The starting design is a nanobody that finds no well-defined place to sit on its target, holo-[acyl-carrier-protein] synthase from Actinomycetota. All the structures and effects described here are computed predictions, and none has been checked at the bench.

The target's sequence is: MSAIGLDLLEIDRLERALERRPRLAQRLFTDAERAYAASKARPAQHLAARFCAKEAVAKALRLQAWSWQDIEVVGGPDGARVVLRGGLAGLGADVDVSLTHSRGMAGAVALVR

The starting nanobody's sequence is: EVQLVESGGGLVQPGGSLRLSCAASGFKIYEYAMSWVRQAPGKGLEWIGVIFAVGGKDYNPSLKSLVTISRDNSKNTLYLQMNSLRAEDTATYYCARDDSPGGLDGISGFDIWGQGTTVTVSS

Co-folded model of the target and the binder:
């Protein structure tokens, strides 16, 4: 069951949405993900990359519906990994991710082993 | 032609449950963020929740324990399951499509609305 997911997002789109909707970040990202991004010079690009990673994972696993809190990206660009929580914990899936951001875009790829 | 048609509303007793449907035509619901919104009599619009194109869900925190959004992509239909209904849940319920990928714009990004289905919670 190998599958690949890919996602891209304009960083400015996420940044504007978070400015307009103050609690959106708390809904889409775990406390740890927000703390990681807040420690960086430009938090929006790190949150955008995590947004993309969660969507890429969902595509690779072919999820029909899921909670944003149940897919957690742990660590940074060189050592990022995915932890599946809550309703997704029982899948037993092994998912590799790679995250990136360049210019105004963020992206992620996910591979189900 | 792009269209959203809600159904499944009606009279329900307090504590009851109801499932609303939103049939989409002219586009694929899995390509957009899809939301439910309600309007109680004499009140403004209240956003209920969204399912993003790739299936991620987000809810209004005050309604999260009451509602579940789901969809059936093969039937091109969005659903809203409501449980433990109260009189204050009496409203017209709308489904709406966000014109942008990602679904990040909230109500201001909704370009297509259904006509709504009315739910009345009363003894």
């Amino acid at each position: 069951m190998s599958a690949i997911g890919l996602d891209l997002l304009e960083i400015d789109r996420l940044e504007r949405a978070l400015e307009r909707r103050p609690r959106l970040a708390q809904r889409l990202f775990t406390d740890a993900e927000r703390a990681y991004a807040a420690s960086k010079a430009r938090p929006a690009q790190h949150l955008a990359a995590r947004f993309c990673a969660k969507e890429a994972v969902a595509k690779a696993l072919r999820l029909q519906a899921w909670s944003w809190q149940d897919i957690e990206v742990v660590g940074g660009p060189d050592g990022a990994r995915v932890v599946l929580r809550g309703g997704l914990a029982g899948l037993g899936a092994d998912v590799d991710v790679s995250l990136t951001h360049s210019r105004g875009m963020a992206g992620a790829v996910a591979l189900v082993r | 032609e792009v269209q959203l048609v809600e159904s499944g509303g009606g009279l329900v007793q307090p504590g009851g449950s109801l499932r609303l449907s939103c049939a989409a035509s002219g586009f694929k619901i899995y390509e957009y963020a899809m939301s439910w919104v309600r309007q109680a009599p004499g009140k403004g619009l209240e956003w209920i929740g969204v399912i993003f194109a790739v299936g991620g869900k987000d809810y209004n925190p005050s309604l999260k324990s009451l509602v579940t959004i789901s969809r059936d992509n093969s039937k091109n239909t969005l659903y809203l399951q409501m449980n433990s209904l109260r009189a204050e849940d009496t409203a017209t319920y709308y489904c709406a499509r966000d014109d942008s990928p990602g679904g990040l714009d909230g109500i201001s990004g909704f370009d297509i609305w259904g006509q709504g289905t009315t739910v009345t919670v009363s003894s």

Residues are numbered sequentially along each chain, not by an antibody scheme. Each mutant is made from, and compared with, the best design so far, called the current lead.

The first mutant pairs Gly56Asn in CDR2 with Leu104Gln in CDR3, and it underperforms the starting design in silico. Both mutations bring in a polar amide, in place of a flexible glycine and a hydrophobic leucine. Neither design docks reliably, so no particular contact can be blamed.

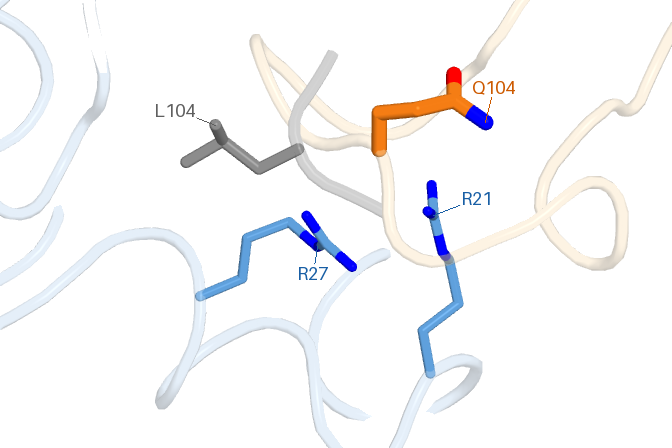
Leu104Gln near target Arg21 and Arg27, with the earlier binder laid onto the new pose; the old side chain is gray, the new one orange and the target residues blue. Only one of the repeated predictions is pictured each time, with dashes for its possible hydrogen bonds; the text counts only contacts that most of the models share.

Ser100Asp with Leu104His is predicted to weaken binding. CDR3 gains a negative charge and trades an aliphatic side chain for a polar ring, but the placement stays uncertain and the two effects cannot be separated.

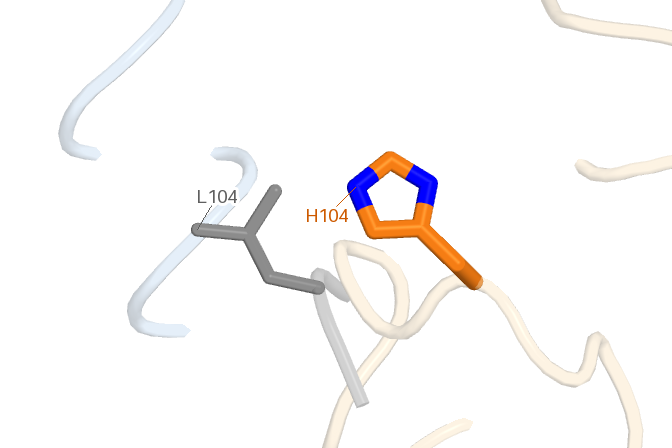
Leu104His, with the earlier binder overlaid on the new pose and no target residue near enough to draw.

Predicted affinity decreases with Phe52Leu. This CDR2 position remains hydrophobic while losing its flat aromatic face. The ring may matter, though there is no dependable pose to show how.

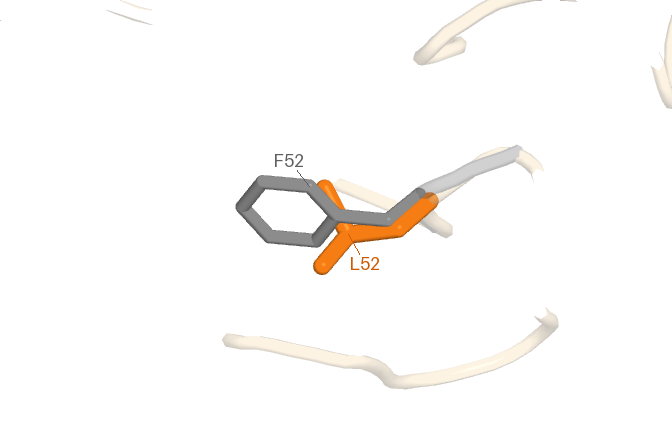
Phe52Leu, with the earlier binder superposed on the new pose and no target residue within drawing range.

Ser100Thr underperforms the current lead in silico. Threonine keeps the hydroxyl and adds a methyl branch beside the backbone, which could restrict CDR3, but the binding mode is too ill-defined to say.

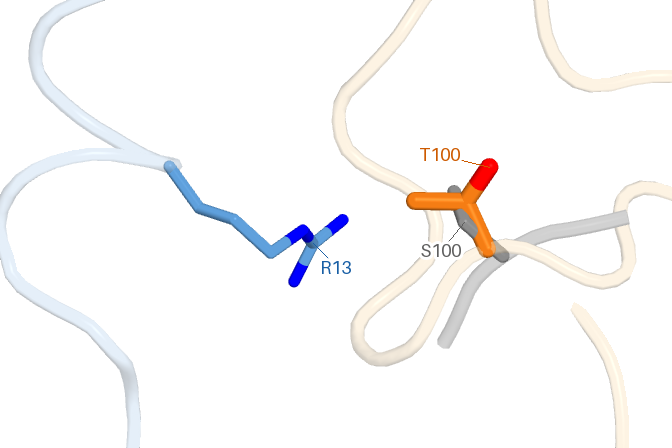
Ser100Thr beside target Arg13.

Together, Lys57Ala and Ser100His are predicted to weaken binding. CDR2 loses a long, positively charged side chain as CDR3 acquires an imidazole ring. The nanobody still has no settled orientation, and either change could be responsible.

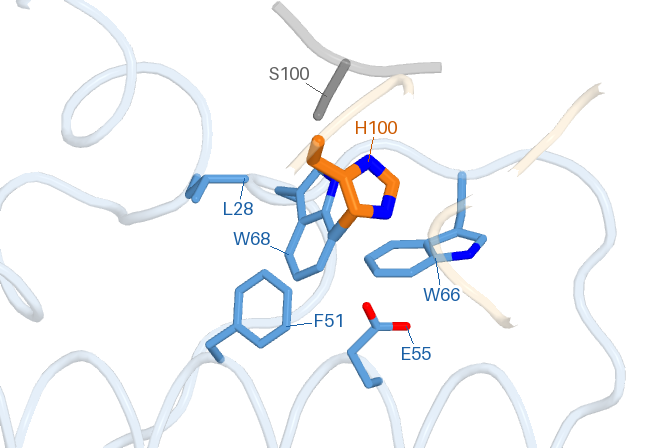
Ser100His among target Leu28, Phe51, Glu55, Trp66 and Trp68, with the earlier binder laid onto the new pose.

With Ser100Val, predicted affinity falls. Valine has roughly the shape of threonine without the hydroxyl, so a branched side chain is disfavored here whether polar or not. There are no trustworthy contacts to explain why.

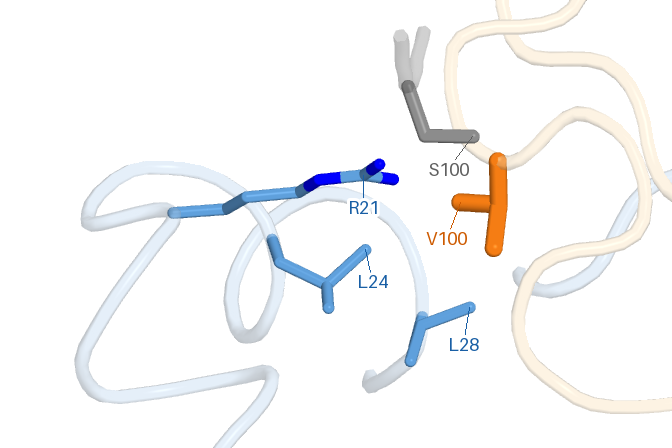
Ser100Val near target Arg21, Leu24 and Leu28, with the earlier binder overlaid on the new pose.

The CDR2 double mutant carrying Phe52Trp and Gly55Asn underperforms in silico. It enlarges an aromatic ring and removes a glycine that may help the loop turn. With the docking unresolved, I cannot tell which change carries the cost.

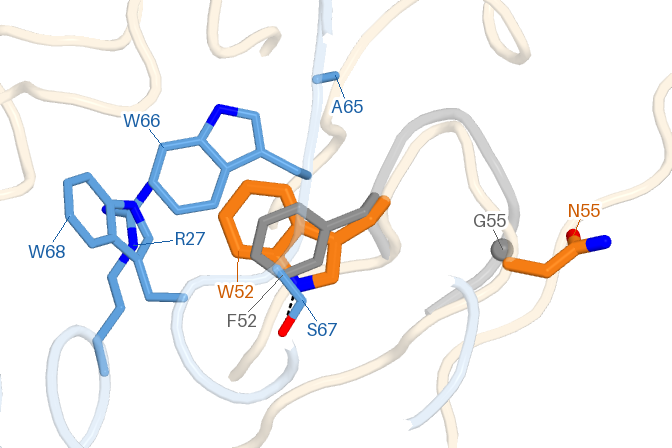
Phe52Trp and Gly55Asn near target Arg27, Ala65, Trp66, Ser67 and Trp68, with the earlier binder laid onto the new pose.

Ser100Gln is predicted to weaken binding, again without a clear binding mode. Threonine, valine and glutamine have each fallen short as single mutations, which suggests that the small size of serine suits this loop. The starting design remains the current lead.

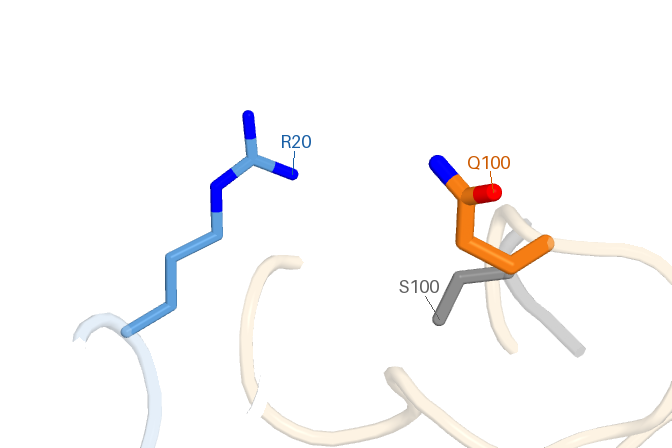
Ser100Gln beside target Arg20, with the earlier binder superposed on the new pose.

Lys57Leu is predicted to strengthen binding greatly, and this mutant becomes the current lead. The nanobody now takes up a definite position, with its Leu57 resting against Trp66 in a target loop and the backbones of the two residues hydrogen-bonded. Leucine offers the indole a nonpolar surface without the cost of burying a charge, which probably helps the main chains pair. Alanine also removed that charge, but it offered less surface and came with Ser100His, so the comparison is not clean.

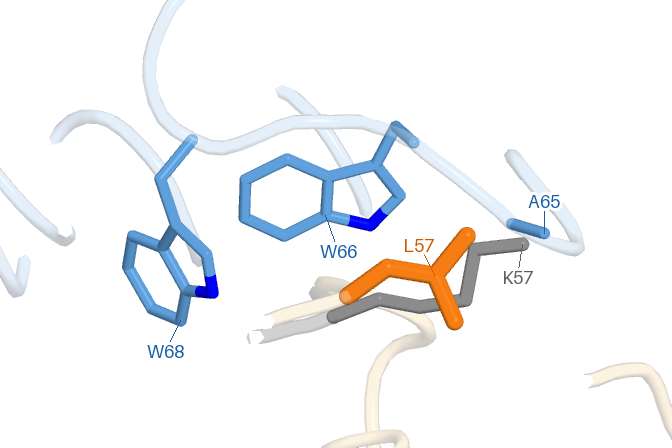
Lys57Leu with target Ala65, Trp66 and Trp68.

Predicted affinity drops sharply when Leu104Tyr is combined with Gly106Asp. In the current lead, binder Leu104 lies against target Leu9, Leu14 and Phe51 and makes a backbone hydrogen bond to target Arg21, which binder Gly106 only grazes. The mutant docks differently. Its Asp106 engages that arginine through a salt bridge, packing and a backbone hydrogen bond, while its Tyr104 lies against target Arg27. The new charge pair apparently cannot make up for leaving the hydrophobic patch, although the pairing hides each mutation's share.

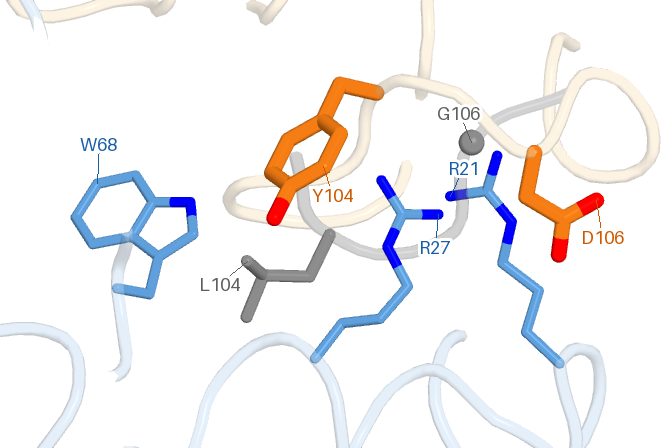
Leu104Tyr and Gly106Asp with target Arg21, Arg27 and Trp68, the earlier binder laid onto the new pose.

The mutant with Lys28Thr in CDR1 and Phe110Leu in CDR3 outperforms the current lead in silico, and both mutations are carried forward. Neither position touches the target consistently, before or after. Elsewhere, binder Leu104 gives up target Leu9 and picks up target Ala17. An indirect effect on loop shape is plausible, but the contacts do not really explain the gain, and neither mutation can be credited alone.

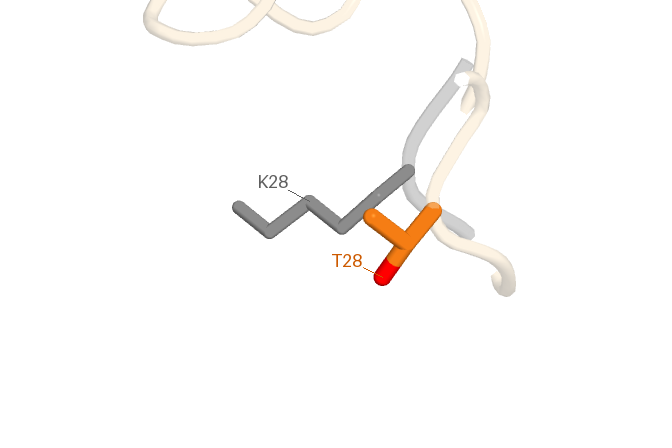
Lys28Thr, with no target residue close enough to draw.

Gly56Val is predicted to weaken binding severely. Binder Gly56 only brushes target Trp66 and Trp68, yet with valine there the nanobody loses its defined pose. Glycine can adopt backbone angles that a branched residue cannot, and this one adjoins binder Leu57, so valine probably distorts or crowds the segment that pairs with the target loop.

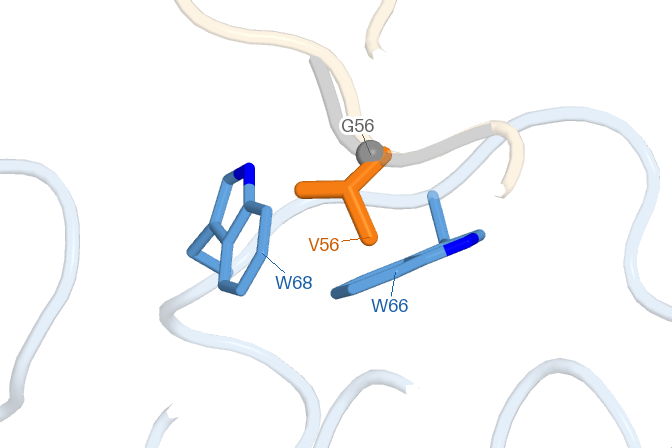
Gly56Val near target Trp66 and Trp68, with the mutant laid onto the earlier design's pose.

Leu104Trp underperforms by a wide margin in silico. The binder's leucine contacts target Leu14, Ala17 and Phe51. Tryptophan keeps these and the backbone hydrogen bond to target Arg21, and it also reaches target Leu9, Arg13 and Leu24. The contacts alone therefore do not account for the loss. My inference is that the indole is too bulky for this spot among the helices, and touches more while fitting less well.

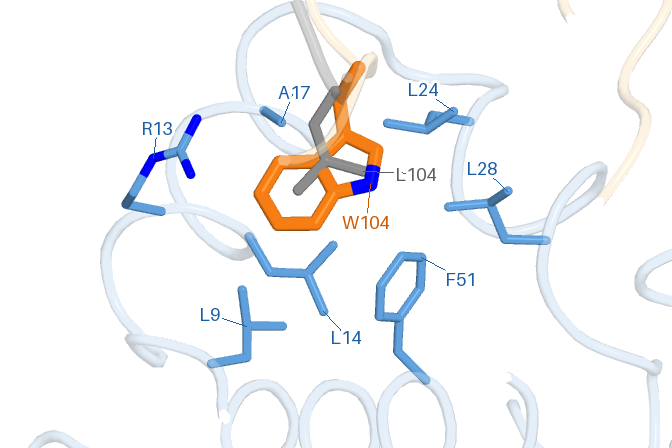
Leu104Trp among target Leu9, Arg13, Leu14, Ala17, Leu24, Leu28 and Phe51.

Phe52Ala with Pro101Phe brings a large decrease in predicted affinity. Binder Phe52 sits against target Leu28, Phe51 and Trp68, whereas alanine hardly reaches the tryptophan. Binder Pro101 contacts target Arg13 and makes a backbone hydrogen bond to it; phenylalanine adds packing with target Leu9 and Phe51 but loses that bond. Binder Leu104 also slips off target Leu14. A ring supplied from CDR3 seems not to replace the one removed from CDR2, and losing proline's rigidity may add to the cost.

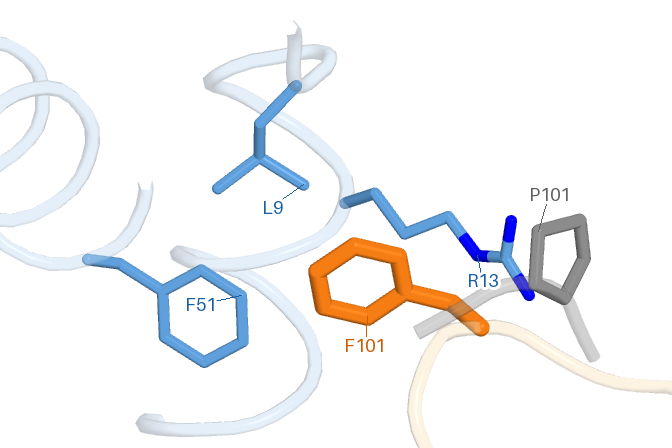
Pro101Phe with target Leu9, Arg13 and Phe51.

For Val54Asn, predicted affinity decreases steeply. Binder Val54 lies against Glu55 and Lys59 on a target helix and makes a backbone hydrogen bond to target Trp66, while the mutant can no longer be placed reliably. Charged neighbors might seem to invite a polar residue, but glutamate and lysine have nonpolar stems, and valine probably suits those better than an amide that must shed its water.

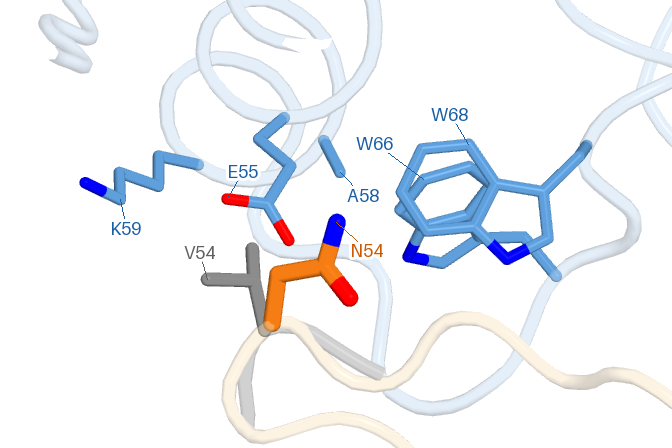
Val54Asn near target Glu55, Ala58, Lys59, Trp66 and Trp68, with the mutant overlaid on the earlier design's pose.

On its own, Leu104Tyr is predicted to weaken binding greatly. The tyrosine rests on target Leu24, abandoning the leucine's contacts with target Leu14, Ala17 and Phe51 as well as its backbone hydrogen bond to target Arg21. Tyrosine is thus costly even without Gly106Asp. Taken with the tryptophan result, this suggests a site that prefers a compact aliphatic side chain to a large, rigid ring.

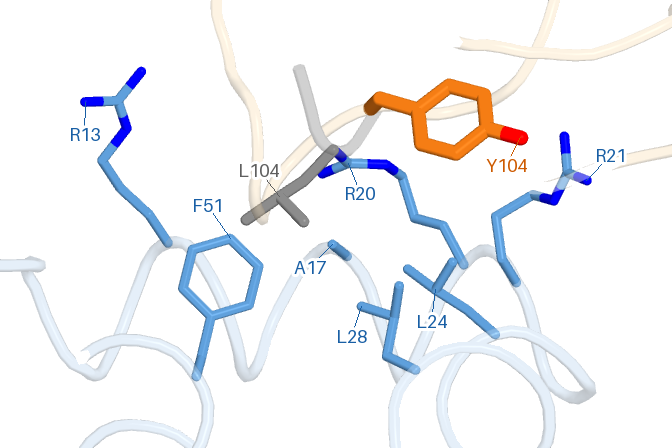
Leu104Tyr among target Arg13, Ala17, Arg20, Arg21, Leu24, Leu28 and Phe51.

Asp105Glu leaves predicted affinity essentially unchanged and is not kept. Binder Asp105 forms salt bridges with Arg13 and Arg20 on a helical face of the target. The longer glutamate holds on only to Arg20, while binder Val54 gains a contact with target Ala58. These shifts may offset each other, or a negative charge near the arginines may matter more than its exact reach.

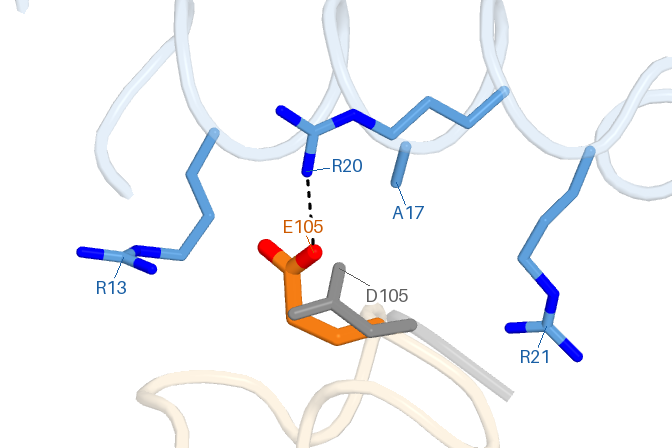
Asp105Glu with target Arg13, Ala17, Arg20 and Arg21.

Predicted affinity increases with Gly102Leu, which joins the current lead. The binder's glycine makes only glancing contact with target Phe51, whereas leucine packs against it. The gain probably comes from covering more of a hydrophobic residue that binder Phe52 and Leu104 already engage. Unlike binder Gly56, this glycine appears to have usable space beside it.

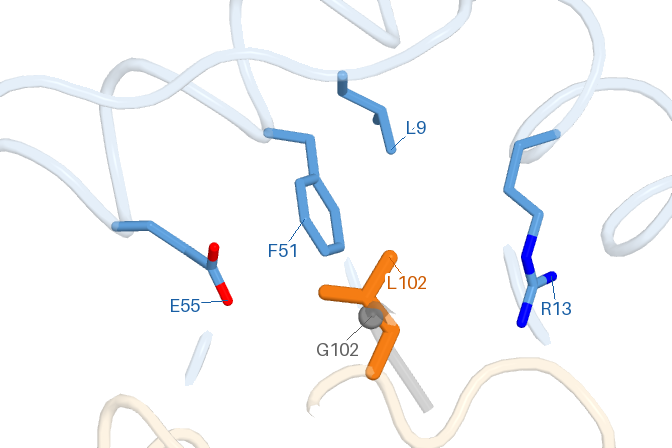
Gly102Leu with target Leu9, Arg13, Phe51 and Glu55.

Phe52Ala, made alone, underperforms the current lead in silico. The binder's phenylalanine lies against target Phe51 and Trp68, and alanine retains only a faint touch on the latter. Other contacts rearrange: binder Ile51 meets target Ala65, binder Arg71 hydrogen-bonds to the backbone of target Gln64, and binder Leu104 exchanges target Leu14 for Leu24. These adjustments seem insufficient to replace the aromatic packing, and phenylalanine stays.

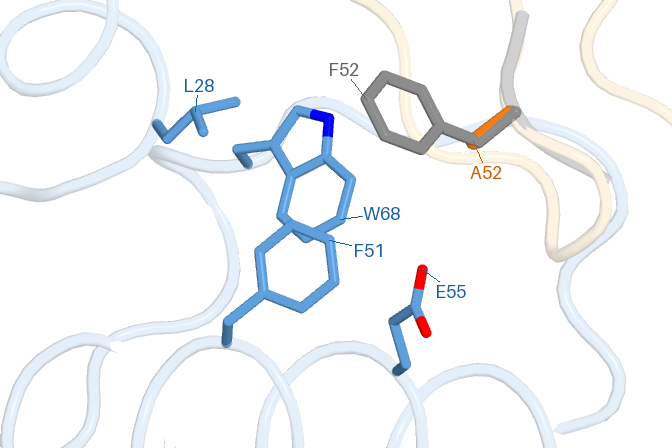
Phe52Ala with target Leu28, Phe51, Glu55 and Trp68.

The best design overall carries Lys28Thr, Lys57Leu, Gly102Leu and Phe110Leu. It far outperforms the starting design in silico, and its interface is modelled with confidence.

Its sequence is: EVQLVESGGGLVQPGGSLRLSCAASGFTIYEYAMSWVRQAPGKGLEWIGVIFAVGGLDYNPSLKSLVTISRDNSKNTLYLQMNSLRAEDTATYYCARDDSPLGLDGISGLDIWGQGTTVTVSS

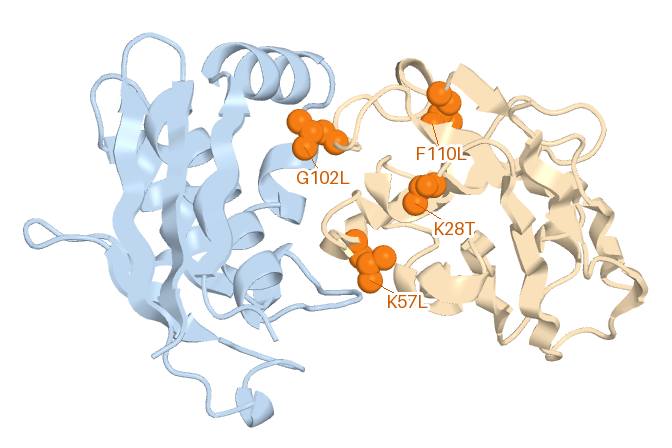
The whole final complex, with the target in pale blue, the binder in pale orange and the side chains that differ from the start as orange spheres.

Against this target, the predictions favor a binder that pairs its backbone with the loop around target Trp66 and covers the hydrophobic surface around target Phe51. In CDR2, binder Val54, Gly55 and Leu57 make backbone hydrogen bonds to that tryptophan. Position 57 does much better with leucine than lysine, packing against target Ala65 and Trp66. Position 54 favors a small nonpolar side chain against target Glu55 and Lys59, position 56 a glycine, and position 52 a phenylalanine against target Phe51 and Trp68.

In CDR3, the predictions favor leucine at 102, against target Phe51, and leucine at 104, against target Arg13, Leu14, Ala17 and Phe51 with a backbone hydrogen bond to target Arg21. Acidic side chains complement the target's arginines. Binder Asp105 pairs with target Arg13 and Arg20, and glutamate serves about as well. Target Arg27 forms a salt bridge with binder Asp58 and contacts the binder's framework Pro61, though no mutant probes those positions.

The changes to avoid, by these predictions, are a large aromatic at binder position 104, a polar amide at 54, a branched residue at 56 and loss of the ring at 52. Serine is also preferred at 100, although that evidence comes only from designs without a settled pose. Added hydrophobic bulk is favored only where there seems to be room for it, and touching more of the target does not by itself raise predicted affinity.